# Design review: a nanobody against dynein light chain

Target, a dynein light chain from Opisthokonta: MADEKSTPTQATIKSADMADEMQKVAIQTAIDALEKHEIEKDIAAYIKRDFDKRYGPTWHVVVGKSFGSFCTHESGHFVYFYLGSIAILLFKAG

Starting nanobody (VHH, 121 residues): QVQLQESGGGLVQPGGSLRLSCAASGFSISSYNMYWVRQAPEKGLEWVSTILLIANLTQYADSVKGRFTVSRDNAKNTLYLQMNSLKPEDAAQYYCAKRLSSRSESPDLYRGQGTQVTVSS

Modelled complex:
């Protein structure tokens, strides 16, 4: 159990057009990124690269404390959520 | 020179409380994810708690969740672990830690010398 880091789900889904299992992968991938990287750009890159590999290109990721966004995405391939005080926007387009 | 110095350990009865401190020098704790780990005799290191820098999010091992609270004071460059409702199984040497590099994917941690927590009736 310690190998799971005992990560209680502290994610707050703000908006999603995405299958539940894929949302769980997004949250876990973001937690992994936060554990490995301490700069927003590197966190975003980690998540983008993981999703491109798992589900095919082309994914886009924004990580930050405060931003506005409006984007067109492929159906079923959008999630916007918080982990603690950080917002993560993840979607497929292109 | 990076240094981490833990303090605040001691002997408490089951159900008691302790507050551990970790004074950092040579780096700013506001620039790194910070960790608490512990080691009981003849056991390996056990992860206890993490503060994730960017998210300002705390993580806890299942064994301590609800009883322990990690926090930091950036002005004092100090990390804290508030330990409540202590159990005999919490007895261990407690260490604070950081990653060796903020941009490395290496799992290696730098830790201080630790502070001993003993729980006995």
């Amino acid at each position: 159990m310690a190998d799971e880091k005992s990560t209680p789900t502290q994610a707050t889904i703000k908006s999603a057009d995405m299958a539940d299992e894929m949302q769980k992968v997004a949250i876990q991938t973001a937690i992994d990124a936060l554990e490995k990287h301490e700069i927003e750009k590197d966190i975003a890159a980690y998540i983008k690269r993981d999703f491109d590999k798992r589900y095919g290109p082309t994914w886009h990721v924004v990580v930050g404390k405060s931003f506005g966004s409006f984007c067109t995405h492929e159906s079923g391939h959008f999630v916007y959520f918080y982990l603690g005080s950080i917002a993560i926007l993840l979607f497929k387009a292109g | 020179q990076v240094q981490l110095q833990e303090s605040g350990g001691g002997l408490v009865q089951p159900g008691g409380s302790l507050r551990l401190s970790c004074a950092a020098s040579g780096f700013s704790i506001s620039s790194y994810n910070m960790y608490w780990v512990r080691q009981a005799p003849e056991k390996g290191l056990e992860w206890v708690s993490t503060i994730l820098l960017i998210a300002n999010l705390t993580q806890y091992a299942d064994s301590v969740k609800g009883r322990f609270t990690v926090s930091r004071d950036n002005a004092k460059n100090t990390l804290y672990l508030q330990m409540n409702s202590l159990k005999p199984e919490d007895a261990a040497q407690y260490y604070c830690a950081k990653r060796l590099s903020s941009r490395s994917e290496s799992p290696d941690l730098y830790r201080g010398q630790g502070t001993q927590v003993t729980v006995s009736s």

The site centered on target residues Leu34 to Ile43, which span the end of one helix, a short loop and the start of another helix. This stretch mixes hydrophobic side chains (Leu34, Ile39, Ile43) with acidic ones (Glu35, Glu38, Glu40, Asp42). Beside it lay the target's Gln10, Lys65 and a turn between strands, Leu83 to Ile86. The starting nanobody met this surface mainly through CDR2, with further contacts from CDR1 and CDR3.

Every binding outcome here was computed from the interface of a predicted structure, and nothing was measured. Residues are numbered sequentially along each chain, not by an antibody scheme. Each variant was compared with the reference, meaning the best design up to that point.

## 1. L57V

L57V, in CDR2, was predicted to weaken binding. Leu57 had rested against target Gln10, Leu83 and Gly84, whereas the valine variant could not be placed reliably on the target. Valine is shorter and branches closer to the backbone, so it may have failed to reach that patch.

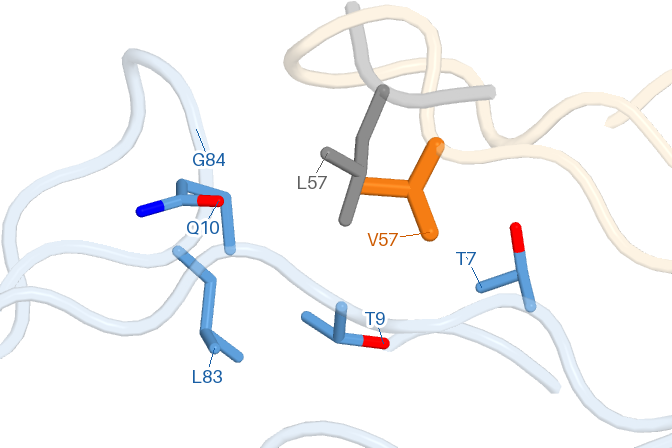
Close-up of L57V, with the old side chain in gray, the new one in orange and target Thr7, Thr9, Gln10, Leu83 and Gly84 in blue. Throughout, dashed lines are the polar contacts of just the one model drawn; the discussion ignores those that don't recur across predictions.

## 2. R103Y

With R103Y in CDR3, predicted affinity was about the same. Arg103 had formed a salt bridge with target Asp42, which the tyrosine only grazed. The charge pair therefore seemed to contribute little in this design. Arg103 stayed in the reference.

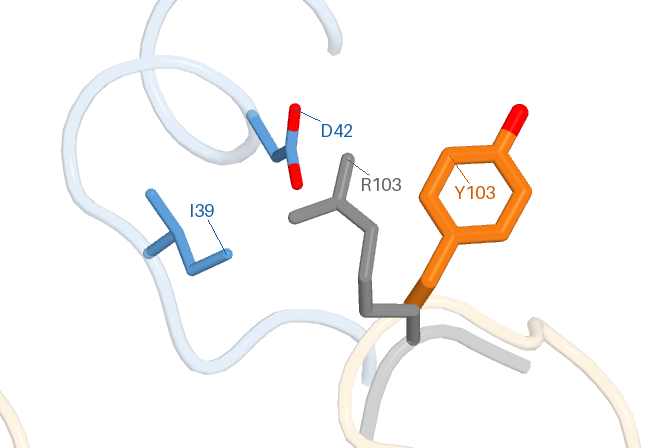
R103Y shown with target Ile39 and Asp42.

## 3. N56S

The calculation was indifferent to the CDR2 mutation N56S, which was not kept. Asparagine and serine both made only glancing contact with target Ser85. The salt bridge from binder Arg103 to target Asp42 also disappeared, again without an evident cost.

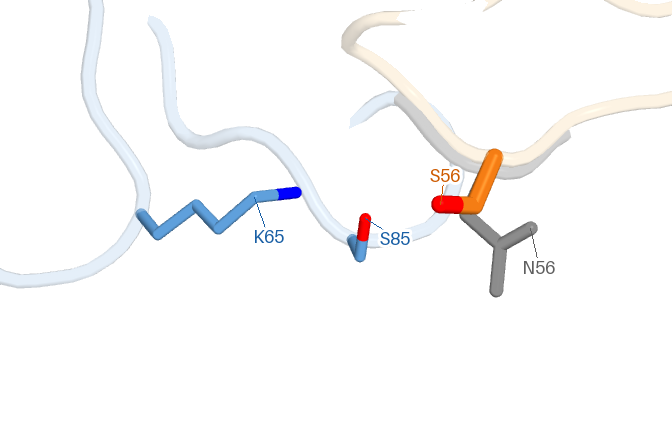
N56S beside target Lys65 and Ser85.

## 4. A55S

A55S, also in CDR2, left predicted binding essentially unchanged and was not adopted. Ala55 had lain against target Leu34 while its backbone hydrogen-bonded to target Ser85. Serine preserved these interactions and also touched target Ile86, suggesting that a small hydroxyl fitted here but offered no advantage.

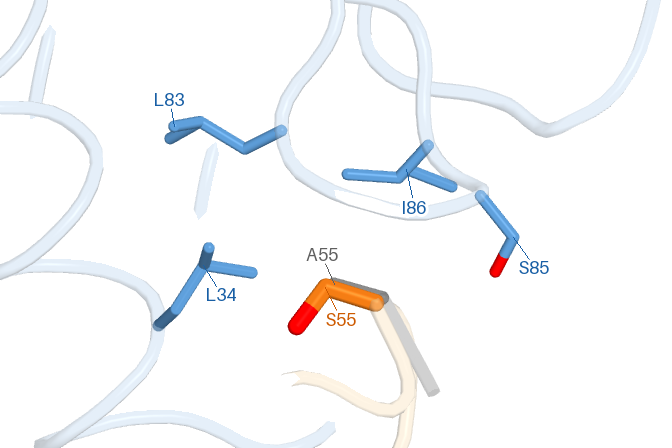
A55S among target Leu34, Leu83, Ser85 and Ile86.

## 5. R99L

R99L, in CDR3, produced a large predicted loss. Arg99 had donated a hydrogen bond to the backbone of target Lys36, and with leucine the model found no dependable binding arrangement. A leucine side chain cannot make that bond, and it also removes a positive charge near an acidic stretch of the target. Either change could have mattered.

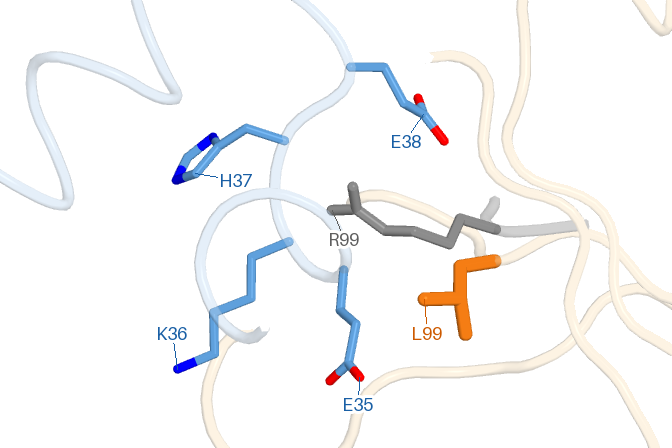
R99L laid onto the earlier design's pose, with target Glu35, Lys36, His37 and Glu38.

## 6. E105S

The CDR3 mutation E105S was neither favored nor disfavored by the calculation. Glu105 had only brushed target His37, and serine made no consistent contact with the target. The position appeared peripheral, and the reference kept its glutamate.

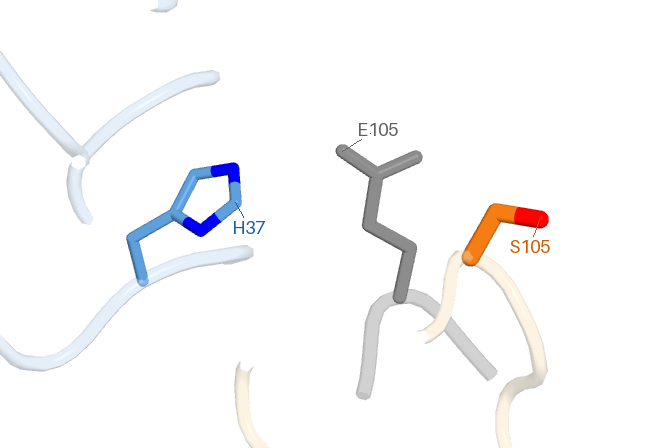
E105S shown with target His37.

## 7. I54D

Predicted affinity was lower with I54D in CDR2. Ile54 had nestled among target Leu34, Glu38, Glu40, Ile43 and Ile86, with its backbone hydrogen-bonded to target Lys65. The placement of the aspartate variant was uncertain. A carboxylate probably suited this spot poorly, since it gave up hydrophobic contact and brought negative charge toward the glutamates.

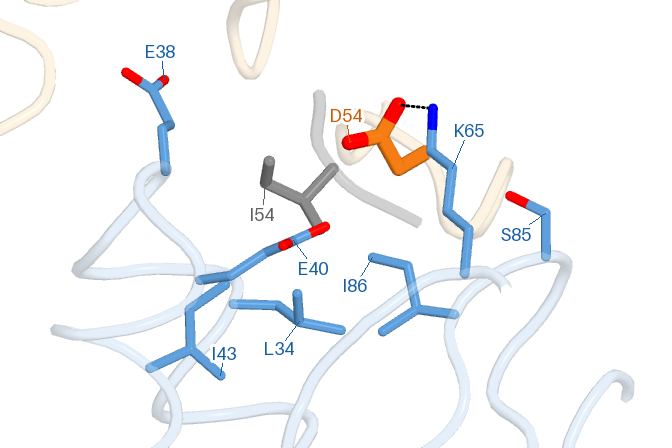
I54D with target Leu34, Glu38, Glu40, Ile43, Lys65, Ser85 and Ile86.

## 8. A55W

The A55W variant was predicted to bind more weakly. Alanine had fitted against target Leu34 with its backbone bonded to target Ser85, but tryptophan yielded no trustworthy model of the complex. Its large indole ring probably could not be accommodated where the two backbones came so close.

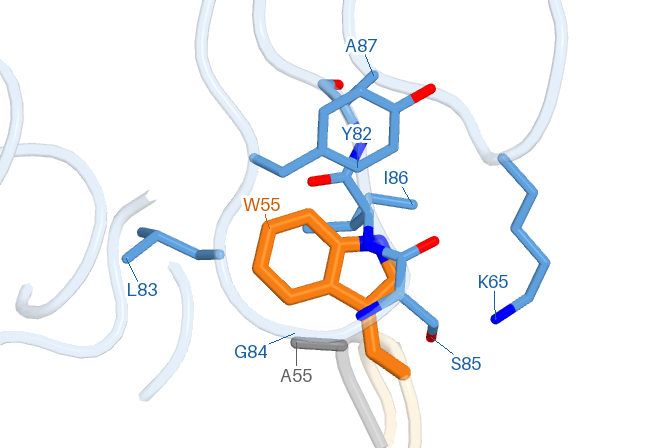
A55W laid onto the earlier design's pose, with target Lys65 and Tyr82 through Ala87.

## 9. A55N

A55N was strongly disfavored by the calculation. The variant had no well-defined position on the target, so the fate of alanine's contacts with target Leu34 and Ser85 could not be read. Together with the serine and tryptophan results, this suggested room for only a small residue. Size alone did not explain why asparagine fared worse than tryptophan.

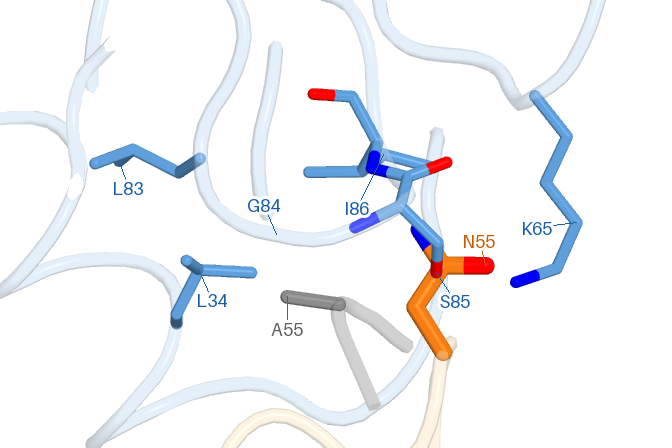
A55N laid onto the earlier design's pose, with target Leu34, Lys65 and Leu83 through Ile86.

## 10. I54L

I54L was predicted to strengthen binding, and this variant became the reference. Like isoleucine, leucine touched target Glu38, Glu40 and Ile43, but it exchanged Leu34 and Ile86 for Ile39. Its backbone hydrogen bond moved from target Lys65 to Ser85. The two side chains match in size and differ in branching, so the benefit plausibly came from a better fit against the target loop.

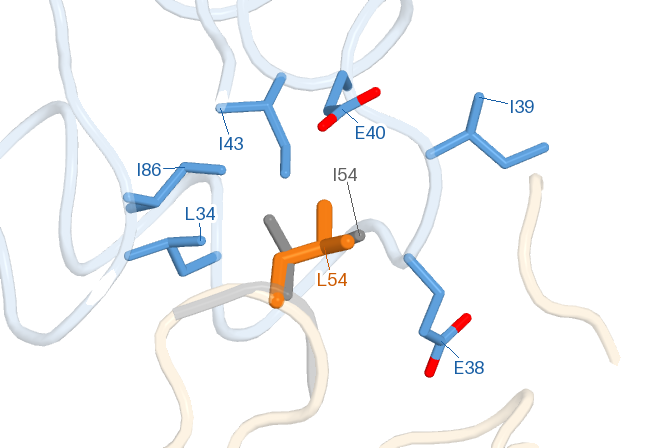
I54L among target Leu34, Glu38, Ile39, Glu40, Ile43 and Ile86.

## 11. L54Y

L54Y gave a predicted loss against the new reference. Tyrosine kept leucine's contact with target Ile43, traded its other packing for Leu34 and Ile86, and hydrogen-bonded to the backbone of Glu38. The nanobody shifted, and its Ala55 lost both the contact with target Leu34 and the hydrogen bonds to Ser85. The ring may have been too bulky to fit without disturbing its neighbors.

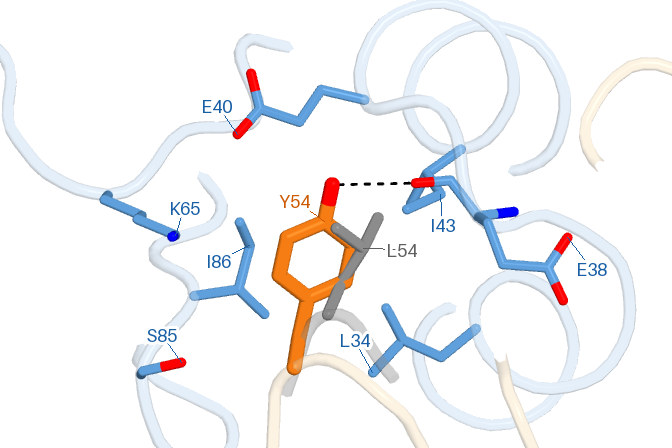
L54Y with target Leu34, Glu38, Glu40, Ile43, Lys65, Ser85 and Ile86.

## 12. L53H

Predicted affinity was higher with the CDR2 mutation L53H, which was carried forward alongside I54L. Leu53 had simply leaned on target Glu38, whereas histidine hydrogen-bonded to both its backbone and its side chain. Binder Leu54 no longer touched that glutamate. A polar partner probably served the charged Glu38 better than hydrocarbon contact had.

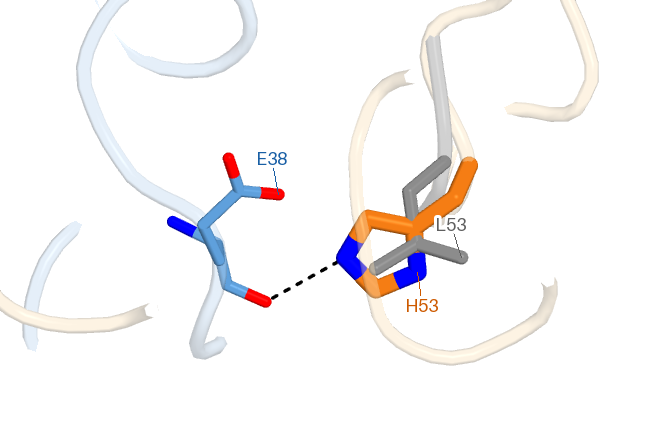
L53H beside target Glu38.

## 13. S31R

S31R, in CDR1, made no appreciable difference to predicted binding and was not retained. Serine and arginine each lay at the very edge of contact with target Glu38, and the added charge formed no salt bridge. Elsewhere, binder Gln59 and Ser102 stopped packing against target Glu35 and Glu38, respectively, with no apparent net penalty.

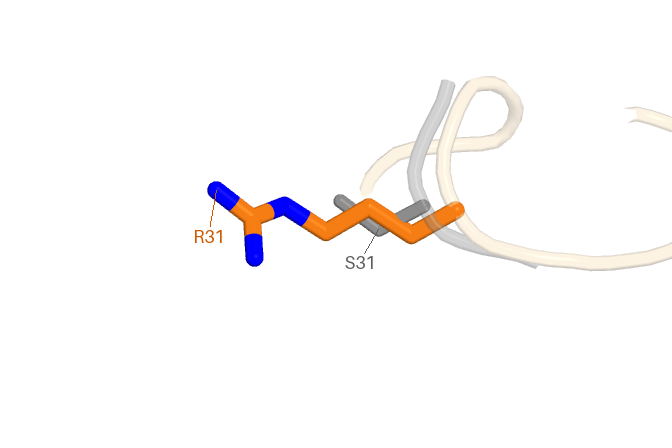
Close-up of S31R, with no target residue near enough to be drawn.

## 14. Q59Y

The variant carrying Q59Y in CDR2 was predicted to bind much more weakly. Gln59 had touched and hydrogen-bonded to target Glu35. Tyrosine did both and also reached target Ala2, while binder Arg103 lost its contact with target Ile39. These modest changes did not account for the size of the drop.

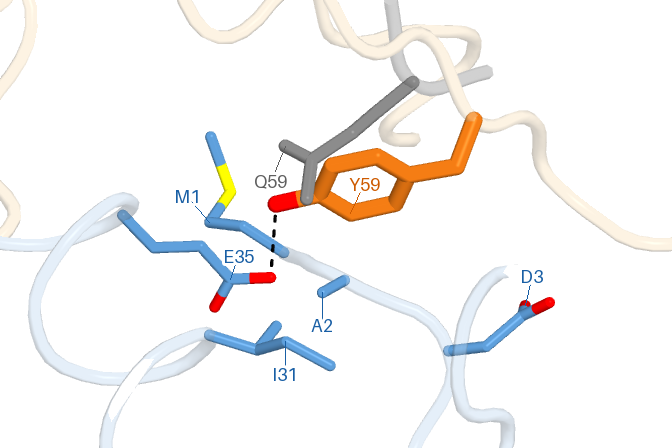
Q59Y with target Met1, Ala2, Asp3, Ile31 and Glu35.

## 15. S102R

S102R, in CDR3, brought a predicted gain and joined L53H/I54L in the reference. Ser102 had sat against target Glu38, whereas arginine lay against Ile39. Its long aliphatic stem may have covered that hydrophobic side chain, and its charge may have complemented the acidic surroundings, although it formed no salt bridge.

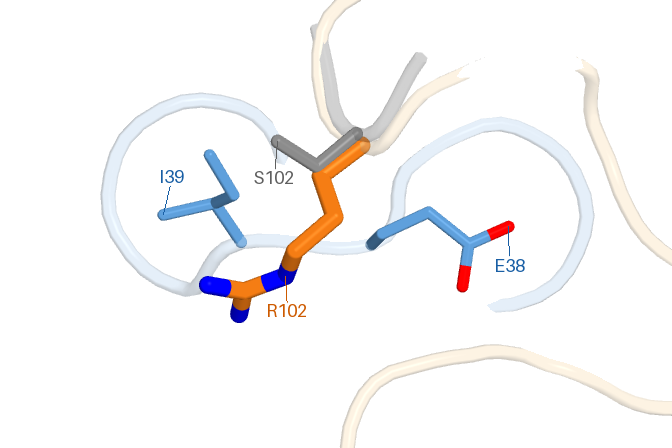
S102R beside target Glu38 and Ile39.

## 16. L52Y

L52Y, in CDR2, was predicted to weaken binding greatly. Tyrosine retained leucine's packing against target Leu34 and Glu35 and added a hydrogen bond to Glu35, while binder Ala55 regained contact with Leu34. However, binder His53 lost its hydrogen bond to the side chain of target Glu38, and binder Gln59 lost its bond to Glu35. The larger ring seemed to disrupt polar contacts worth more than those it added.

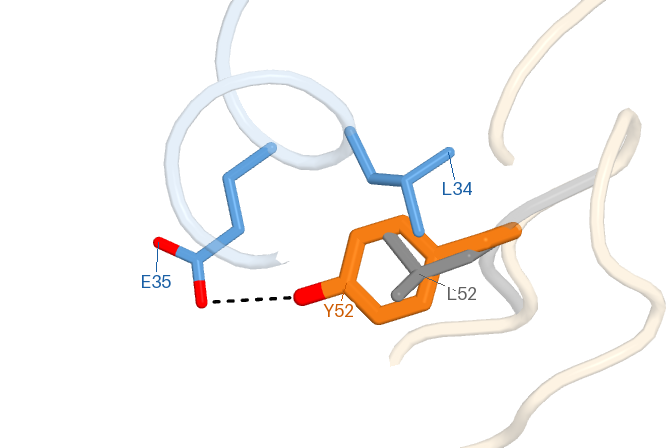
L52Y shown with target Leu34 and Glu35.

## 17. L54Y

Made this time on the L53H/I54L/S102R reference, L54Y led to far lower predicted affinity. Here Leu54 had touched target Ile39 and Glu40, with backbone hydrogen bonds to Lys65 and Ser85. Tyrosine kept those bonds, added one to Glu40 and spread across target Leu34, Glu40, Ile43, Val63, Lys65 and Ile86. Binder Ala55 also gained contact with target Leu34 and Ile86.

Against this, the Ile39 contact vanished, as did the bond from binder His53 to the side chain of target Glu38. In both backgrounds, tyrosine gave up Ile39 and cost a neighbor some hydrogen bonding, which may explain why its new contacts did not pay.

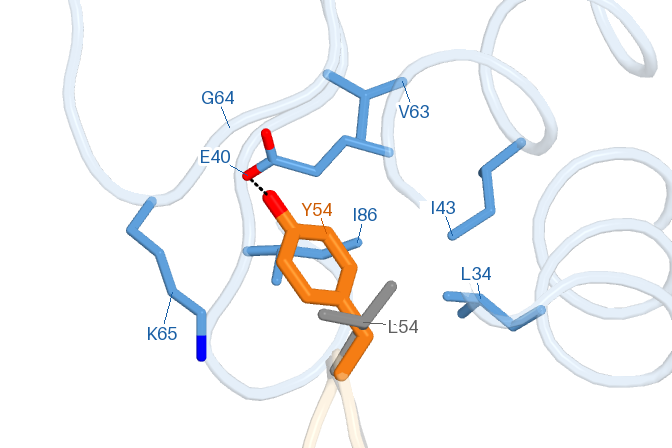
L54Y with target Leu34, Glu40, Ile43, Val63, Gly64, Lys65 and Ile86.

## The best design and what the target wants

The best design carried L53H/I54L/S102R. Its predicted affinity was far higher than that of the starting nanobody, and its interface was modelled with confidence.

Final sequence: QVQLQESGGGLVQPGGSLRLSCAASGFSISSYNMYWVRQAPEKGLEWVSTILHLANLTQYADSVKGRFTVSRDNAKNTLYLQMNSLKPEDAAQYYCAKRLSRRSESPDLYRGQGTQVTVSS

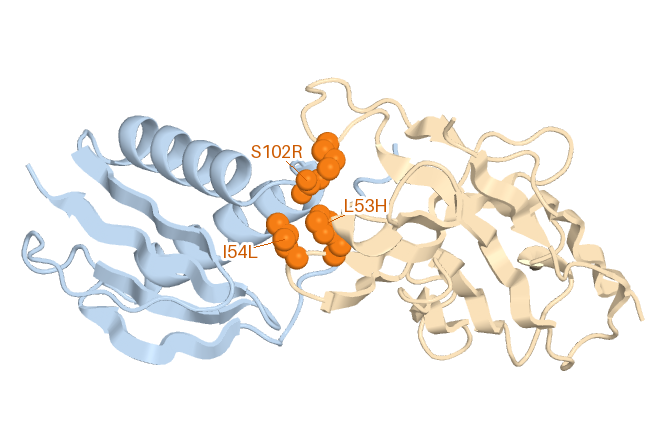
The whole final complex, with the target in pale blue, the binder in pale orange and the side chains that differ from the start as orange spheres.

The predictions favored an interface built around a closely fitted CDR2. At binder position 54, they preferred leucine, lying against target Ile39 and Glu40, to isoleucine or tyrosine, and disfavored aspartate. Position 53 did better with histidine, a hydrogen-bonding partner for target Glu38. Position 55 called for a small residue, alanine or serine, where the backbone met target Ser85. Around this core, the calculation favored keeping Leu52 against target Leu34 and Glu35, Leu57 against target Gln10, Leu83 and Gly84, and Gln59 bonded to target Glu35. In CDR1, Asn33 hydrogen-bonded to target Leu34 and Glu38 but was never varied.

In CDR3, the predictions favored arginine at position 99, bonded to the backbone of target Lys36, and at position 102, against target Ile39. Positive charge was not rewarded everywhere, since adding it at 31 or removing it at 103 changed little. Positions 56 and 105 also tolerated the mutations tried.

The changes to avoid, by these predictions, were tyrosine at 52, 54 or 59, an acid at 54, asparagine or tryptophan at 55, the shorter valine at 57 and leucine at 99. Extra contacts alone were a poor guide: the calculation favored side chains that fitted the target's Glu38 to Glu40 loop while preserving the hydrogen bonds of neighboring binder residues.